Mutating a minibinder against a NifU domain protein

The target was the NIF system FeS cluster assembly NifU C-terminal domain-containing protein from Phycisphaerae.

Target sequence: MSKKQVESILEELRPAIQADGGDVHLVDITTDGVVQVRFEGECLRCPSRDMTLRSGIETTLRNRLQSITGVEEVNN

Starting binder sequence: SNLSPSARRFRHFIIVAYNSILNSFEEEIDEFGGSEALRRRVESLRREFLRPFGDHFPEIIERFDRVLRRIN

Co-folded model of the target and the binder:
């Protein structure tokens, strides 16, 4: 249930992320409400931009879904 | 503007992200009416937004203020 809601919100944000040369994919949501994402593209080589993208995604998710406590990047 | 292409795209992401949140607030007002709890959430987020961004996004600040007026 939460996973579908998170994916829907991420889909709203993806065009702006893709316009910036990157992408974001949902990996999982922890039992503590941390959304695990994977970033792709050139933004991975720019730490300050990566932190800003993560912060913006986290702020959006937390303010639209009260069960979300944070966002973290995971790598495969 | 003298912004680089990268800075313009970053600005666009911030605008999209906060409009998404603000749209959600307006939908909540439309469906359930304003409430004190909603006002506090909007005011808290506006304050958090100003901390890193200040007056660099006046269109978003204006939107926050419009949402707050609808709750009052």

Nothing was measured in a lab: the structures were predicted, and each effect was judged by a computed score.

1. The starting binder served as the first template, and combining R9->Y, A17->N, R41->K and L45->M gave a large predicted loss. In the template, R9 lay against target D20, and A17 grazed target L13, G56 and T60. From the binder's second helix, R41 hydrogen-bonded to the backbone of target N63, while L45 rested against that residue. The mutant could not be placed reliably, and no single mutation could be blamed.

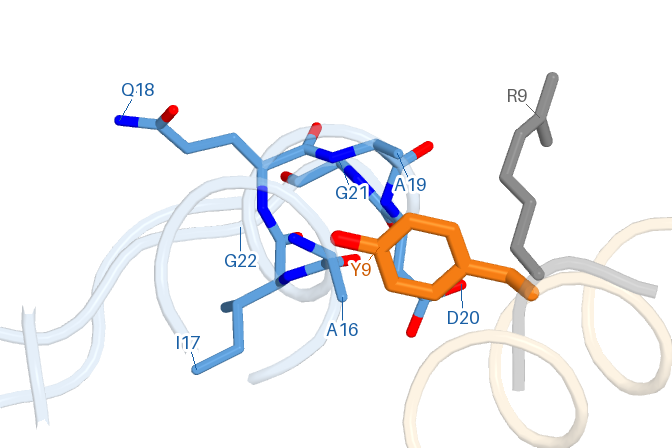
R9->Y is overlaid on the template's pose near target A16 to G22, with the old side chain gray, the new one orange and target residues blue. In every panel, a dashed line is a polar contact in that particular model; the discussion ignores those that don't recur across predictions.

2. I14->M left the score essentially unchanged, and the template was kept. I14, on the binder's first helix, only brushed target T52, and methionine found no lasting contact, so there was apparently little to lose.

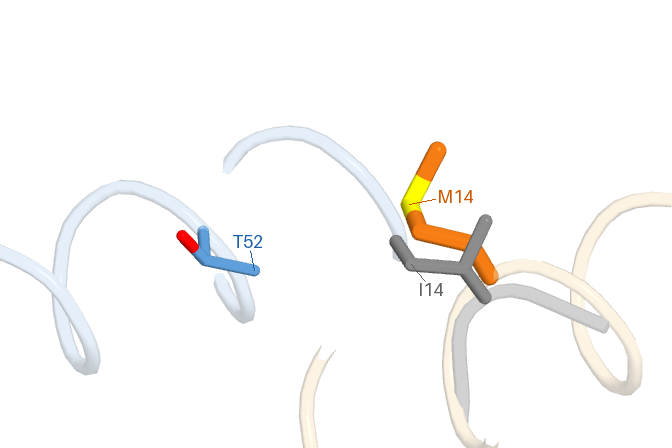
I14->M is shown beside target T52.

3. S6->R, F13->V, R41->K and L45->F were together predicted to weaken binding. Binder S6 had hydrogen-bonded to target R49, and F13 had nestled among target A16, I17, L53 and G56. Valine probably could not fill that nonpolar patch as a ring did, but the mutant's pose was uncertain, and two binder residues holding target N63 had also changed.

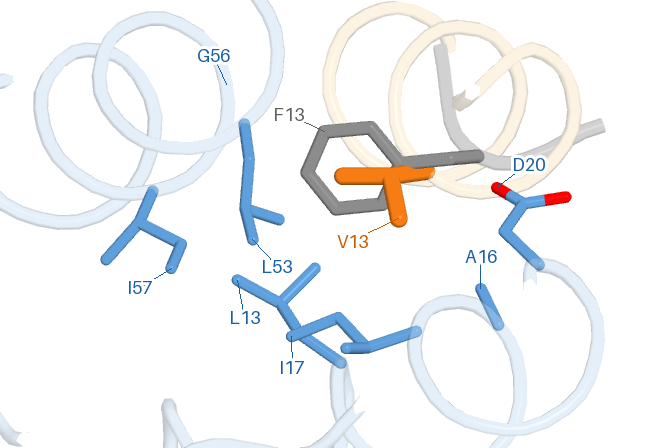
F13->V is shown among target L13, A16, I17, L53, G56 and I57.

4. The S20->D mutant was far inferior by the score. The binder's serine had hydrogen-bonded to both E12 and R64 of the target. A neutral hydroxyl can serve an acidic and a basic neighbour alike, whereas aspartate may have been repelled by target E12. No dependable pose emerged to confirm this.

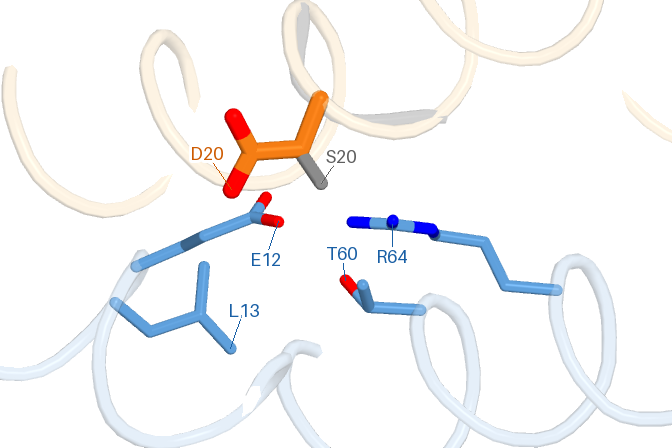
S20->D is overlaid on the template's pose near target E12, L13, T60 and R64.

5. S6->H, R9->N, S24->Q and P52->K brought a predicted gain, and this mutant became the template. Binder S24 had merely leaned on target R64, while the longer glutamine also hydrogen-bonded to its side chain and backbone. Binder K52 formed a hydrogen bond to target S55, where proline had made no steady contact. Position 6 traded a hydrogen bond to target R49 for packing against target S48, N9 only grazed target D20, and binder S20 lost its bond to target E12. The new bonds plausibly outweighed these losses, and removing a proline may have steadied the second helix, but no mutation was tested separately.

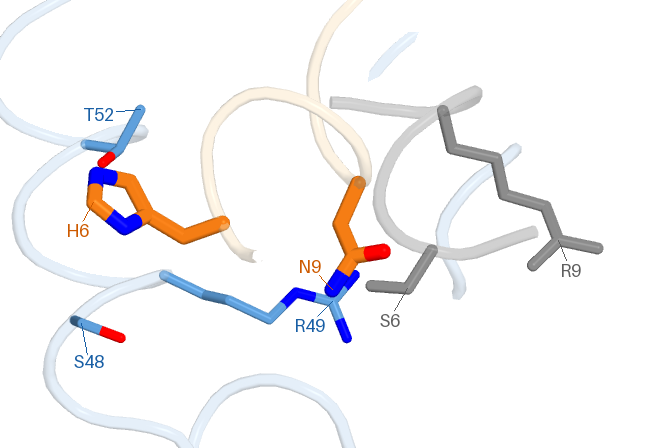
R9->N and S6->H are shown near target S48, R49 and T52, with the old binder overlaid on the new pose.

6. I21->Y was predicted to weaken binding greatly. I21, on the binder's first helix, had fitted against target T59, T60 and N63. The mutant had no trustworthy pose, but a likely explanation was that tyrosine was too bulky to sit so close to the target helix.

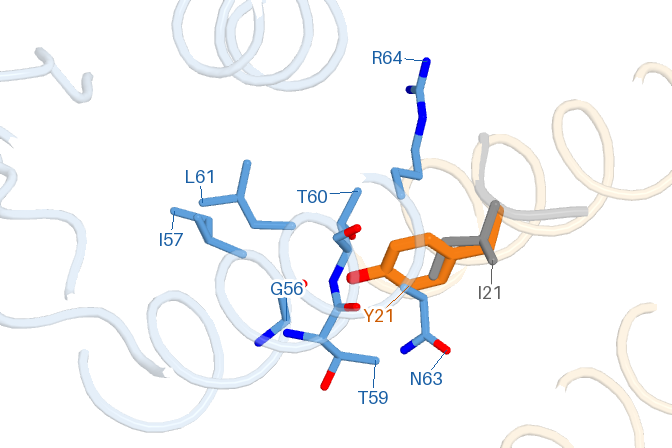
I21->Y is overlaid on the template's pose near target G56, T59, T60, N63 and R64.

7. Pairing H6->V with I21->S produced a predicted loss. Binder V6 lay against target C46, S48 and R49, while S21 replaced the isoleucine's packing with hydrogen bonds to target T59 and N63. The binder shifted and gained some contacts elsewhere, but its Q24 lost both packing and a hydrogen bond with target R64. The new polar contacts seemed a poor exchange, although the two mutations could not be disentangled.

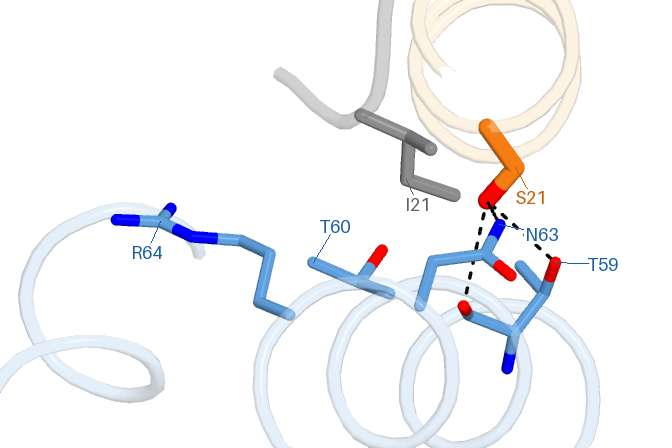
I21->S is shown with target T59, T60, N63 and R64.

8. N23->D with F25->W was predicted to strengthen binding greatly, and both entered the template. Binder F25 had made no steady contact, but the larger tryptophan reached target N63. Binder H6 also gained a hydrogen bond to target R49 as F10 left that residue, and S20 settled against target R64. Position 23 stayed off the interface, making the added ring surface the more visible explanation, though aspartate could have helped indirectly.

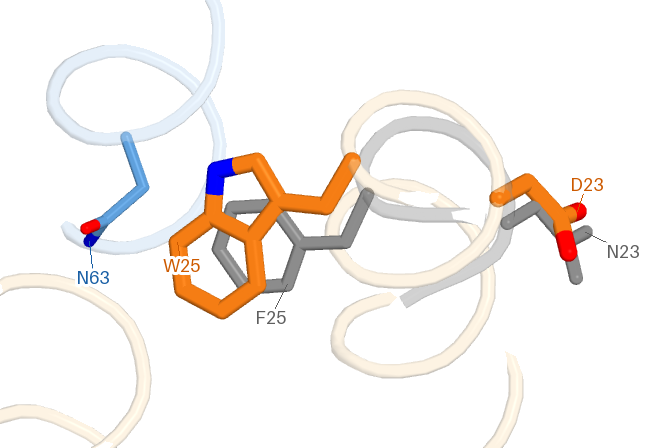
F25->W and N23->D are shown with target N63.

9. I21->D caused a large predicted loss. The binder's isoleucine now touched target T59, T60, N63 and R64, and the mutant could not be positioned with confidence. Burying a charge is costly, and the nearby arginine apparently did not compensate. Together with the tyrosine and serine mutants, this suggested a need for a medium-sized nonpolar side chain.

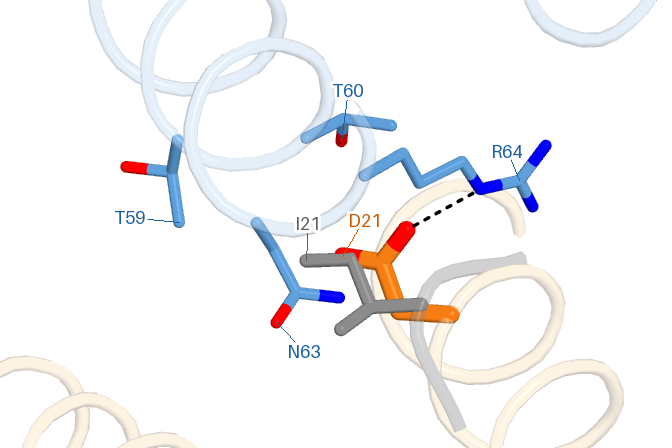
I21->D is shown among target T59, T60, N63 and R64.

10. On this template, I14->M again made no appreciable difference to the score and was not retained. The binder's isoleucine had no steady contact, and methionine only skimmed target T52. Elsewhere, binder L45 gained packing with target N63 while S20 lost it with target R64.

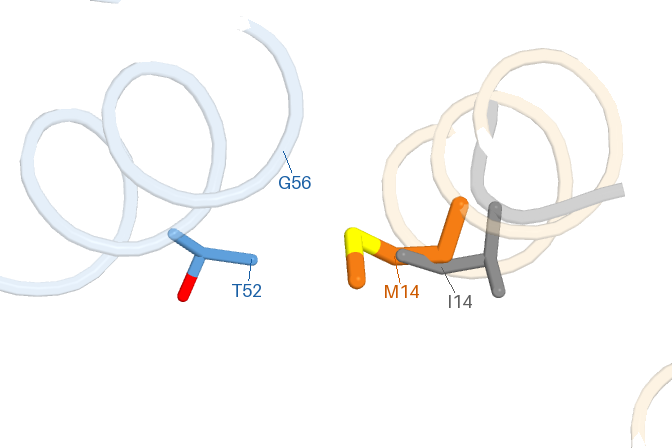
I14->M is shown near target T52 and G56.

11. The mutant carrying N9->S, F10->I, F13->M and R41->I was far inferior by the score. In the template, N9 hydrogen-bonded to target D20, F10 lay on target T52, F13 covered the nonpolar patch, and R41 held the backbone of target N63. Replacing two rings and two hydrogen-bonding side chains probably removed too much at once, though there was no reliable pose to inspect.

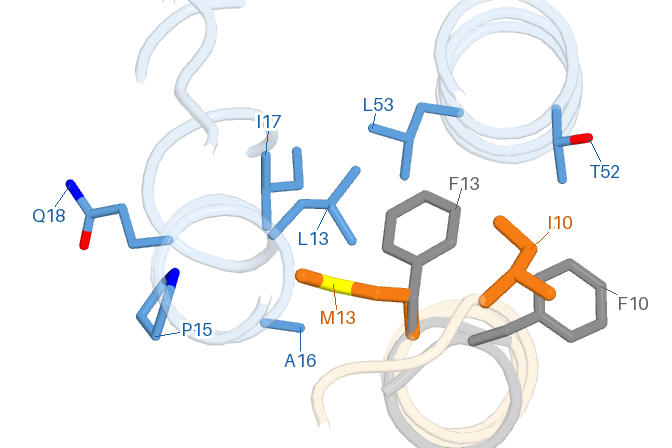
F13->M and F10->I are overlaid on the template's pose near target L13, A16, I17, T52 and L53.

12. H6->R, V16->F, I21->A and Q24->S led to a large predicted loss. Binder H6 had bonded to target R49, and V16 had touched target A16. Arginine may have met charge repulsion and phenylalanine crowding, while shortening binder I21 and Q24 probably loosened the hold around target R64. With the mutant's placement uncertain, these remained conjectures.

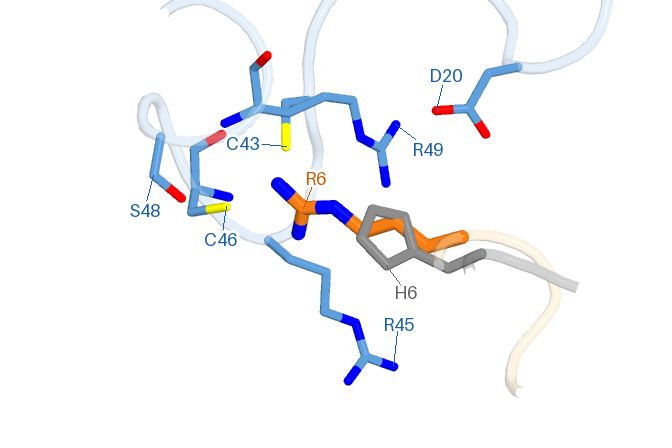
H6->R is overlaid on the template's pose near target D20, R45, C46, S48 and R49.

13. R41->S and L45->Q were predicted to weaken binding sharply. Binder R41 had bonded to the backbone of target N63, whereas L45 only lightly touched target T59 and N63. No convincing pose was found. Serine was presumably too short to make the bond, but arginine was never replaced alone, so its importance remained an inference.

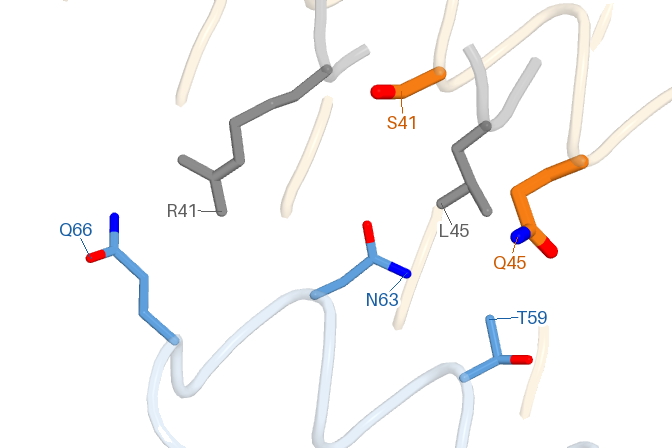
L45->Q and R41->S are shown with target T59, N63 and Q66.

14. With A17->Q and Q24->W, the mutant was far inferior by the score. The binder's small A17 had grazed target L13, G56 and T60, and glutamine pressed against G56 and bonded to its backbone. Binder W24 still touched target R64 but lacked the glutamine's hydrogen bonds. Although binder S20 regained bonds to target E12 and R64, Y18 lost its packing with target T59 and I21 with target R64. Extra bulk at position 17 may have disturbed the fit between the helices, compounding the loss at 24.

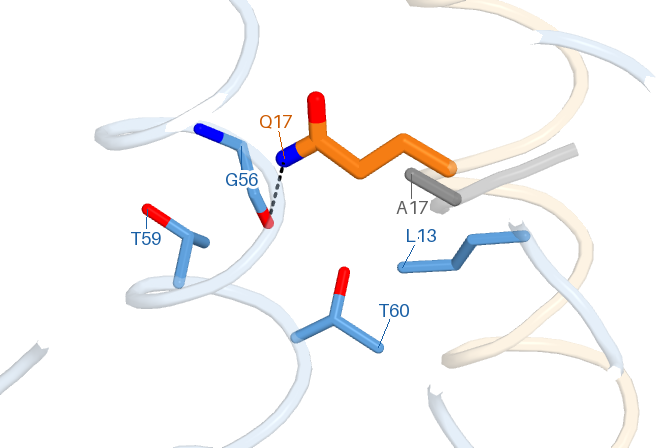
A17->Q is shown among target L13, G56, T59 and T60.

15. N9->W, V16->F, S20->E and R41->Y resulted in a large predicted loss. The original binder residues had contacted target D20, A16, R64 and N63, respectively, and the mutant had no credible pose. An acid at binder position 20 echoed mutant 4, but the new rings could equally have caused crowding or cost hydrogen bonds.

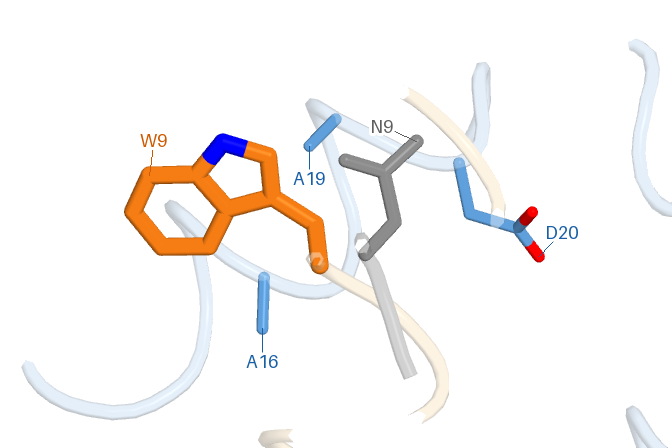
N9->W is shown beside target A16, A19 and D20.

16. The F49->L mutant was superior by the score and became the template. Neither side chain at this position on the binder's second helix made steady contact with the target. Nevertheless, binder F10 moved from target T52 to M51, F13 picked up target T52, I14 met target S55, and H6 left target R49. Direct contacts did not explain the predicted gain; the smaller leucine perhaps let the binder's helices settle differently.

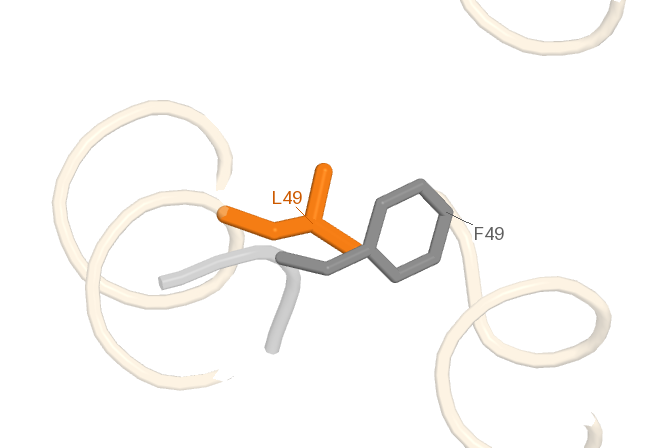
F49->L is shown with no target residue close enough to draw.

17. Q24->K with E48->Q was predicted to weaken binding greatly. Binder K24 stayed against target R64 but made no hydrogen bonds to it, and position 48 lost a faint contact with target T59. Binder H6 and N9 also lost their bonds to target D20, which binder F10 and H12 contacted instead. Lost hydrogen bonds and a positive charge beside arginine were plausible causes, though the lysine was not tested alone.

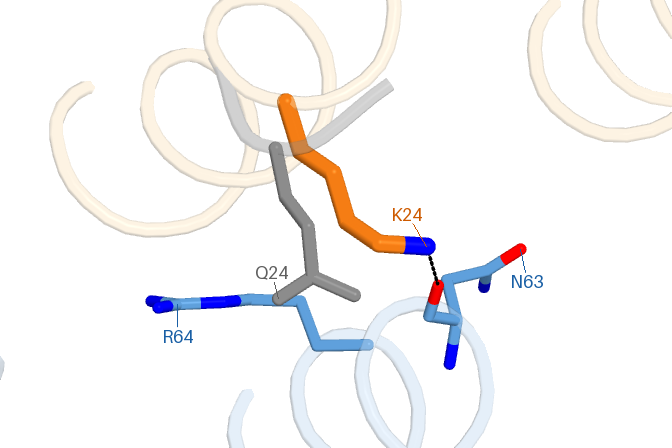
Q24->K is shown beside target N63 and R64.

Mutant 16 was the best design overall and far superior to the start by the score, with a confidently predicted interface. It carried S6->H, R9->N, N23->D, S24->Q, F25->W, F49->L and P52->K.

Final binder sequence: SNLSPHARNFRHFIIVAYNSILDQWEEEIDEFGGSEALRRRVESLRRELLRKFGDHFPEIIERFDRVLRRIN

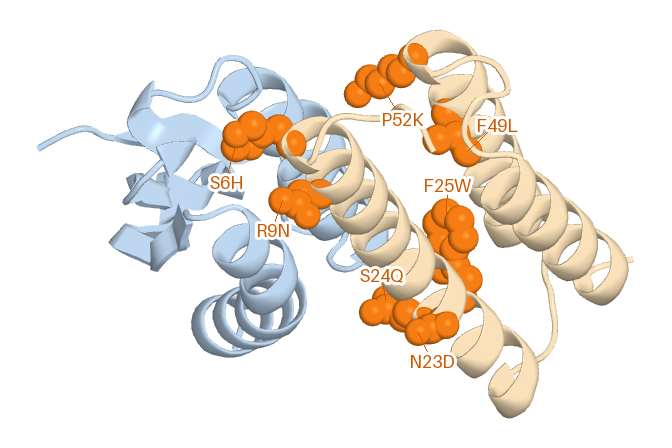
The whole final complex is shown with the target pale blue, the binder pale orange and the side chains that differ from the start as orange spheres.

The predictions favored a binder whose first helix laid a closely fitting nonpolar face on the target. This meant an aromatic F13 against target L13, A16, I17, T52 and G56, a small A17 opposite target G56, and a medium-sized, nonpolar I21 against target T59, T60, N63 and R64. Of these, I21 had the most direct support from single mutations. Binder F10, I14 and F53 extended the packing over target M51 and S55, while W25 and L45 lay against target N63. Away from the interface, leucine was preferred to phenylalanine at binder position 49.

At the ends of this face, the predictions favored hydrogen-bonding side chains: binder H6 and N9 for target D20, Q24 for target R64, and the long R41 for the backbone of target N63. They disfavored an acid at binder position 20 and an acid or bulky ring at 21. On the weaker evidence of combined mutations, they also disfavored shrinking binder I21, enlarging A17, removing the ring of F13, and replacing Q24 or R41.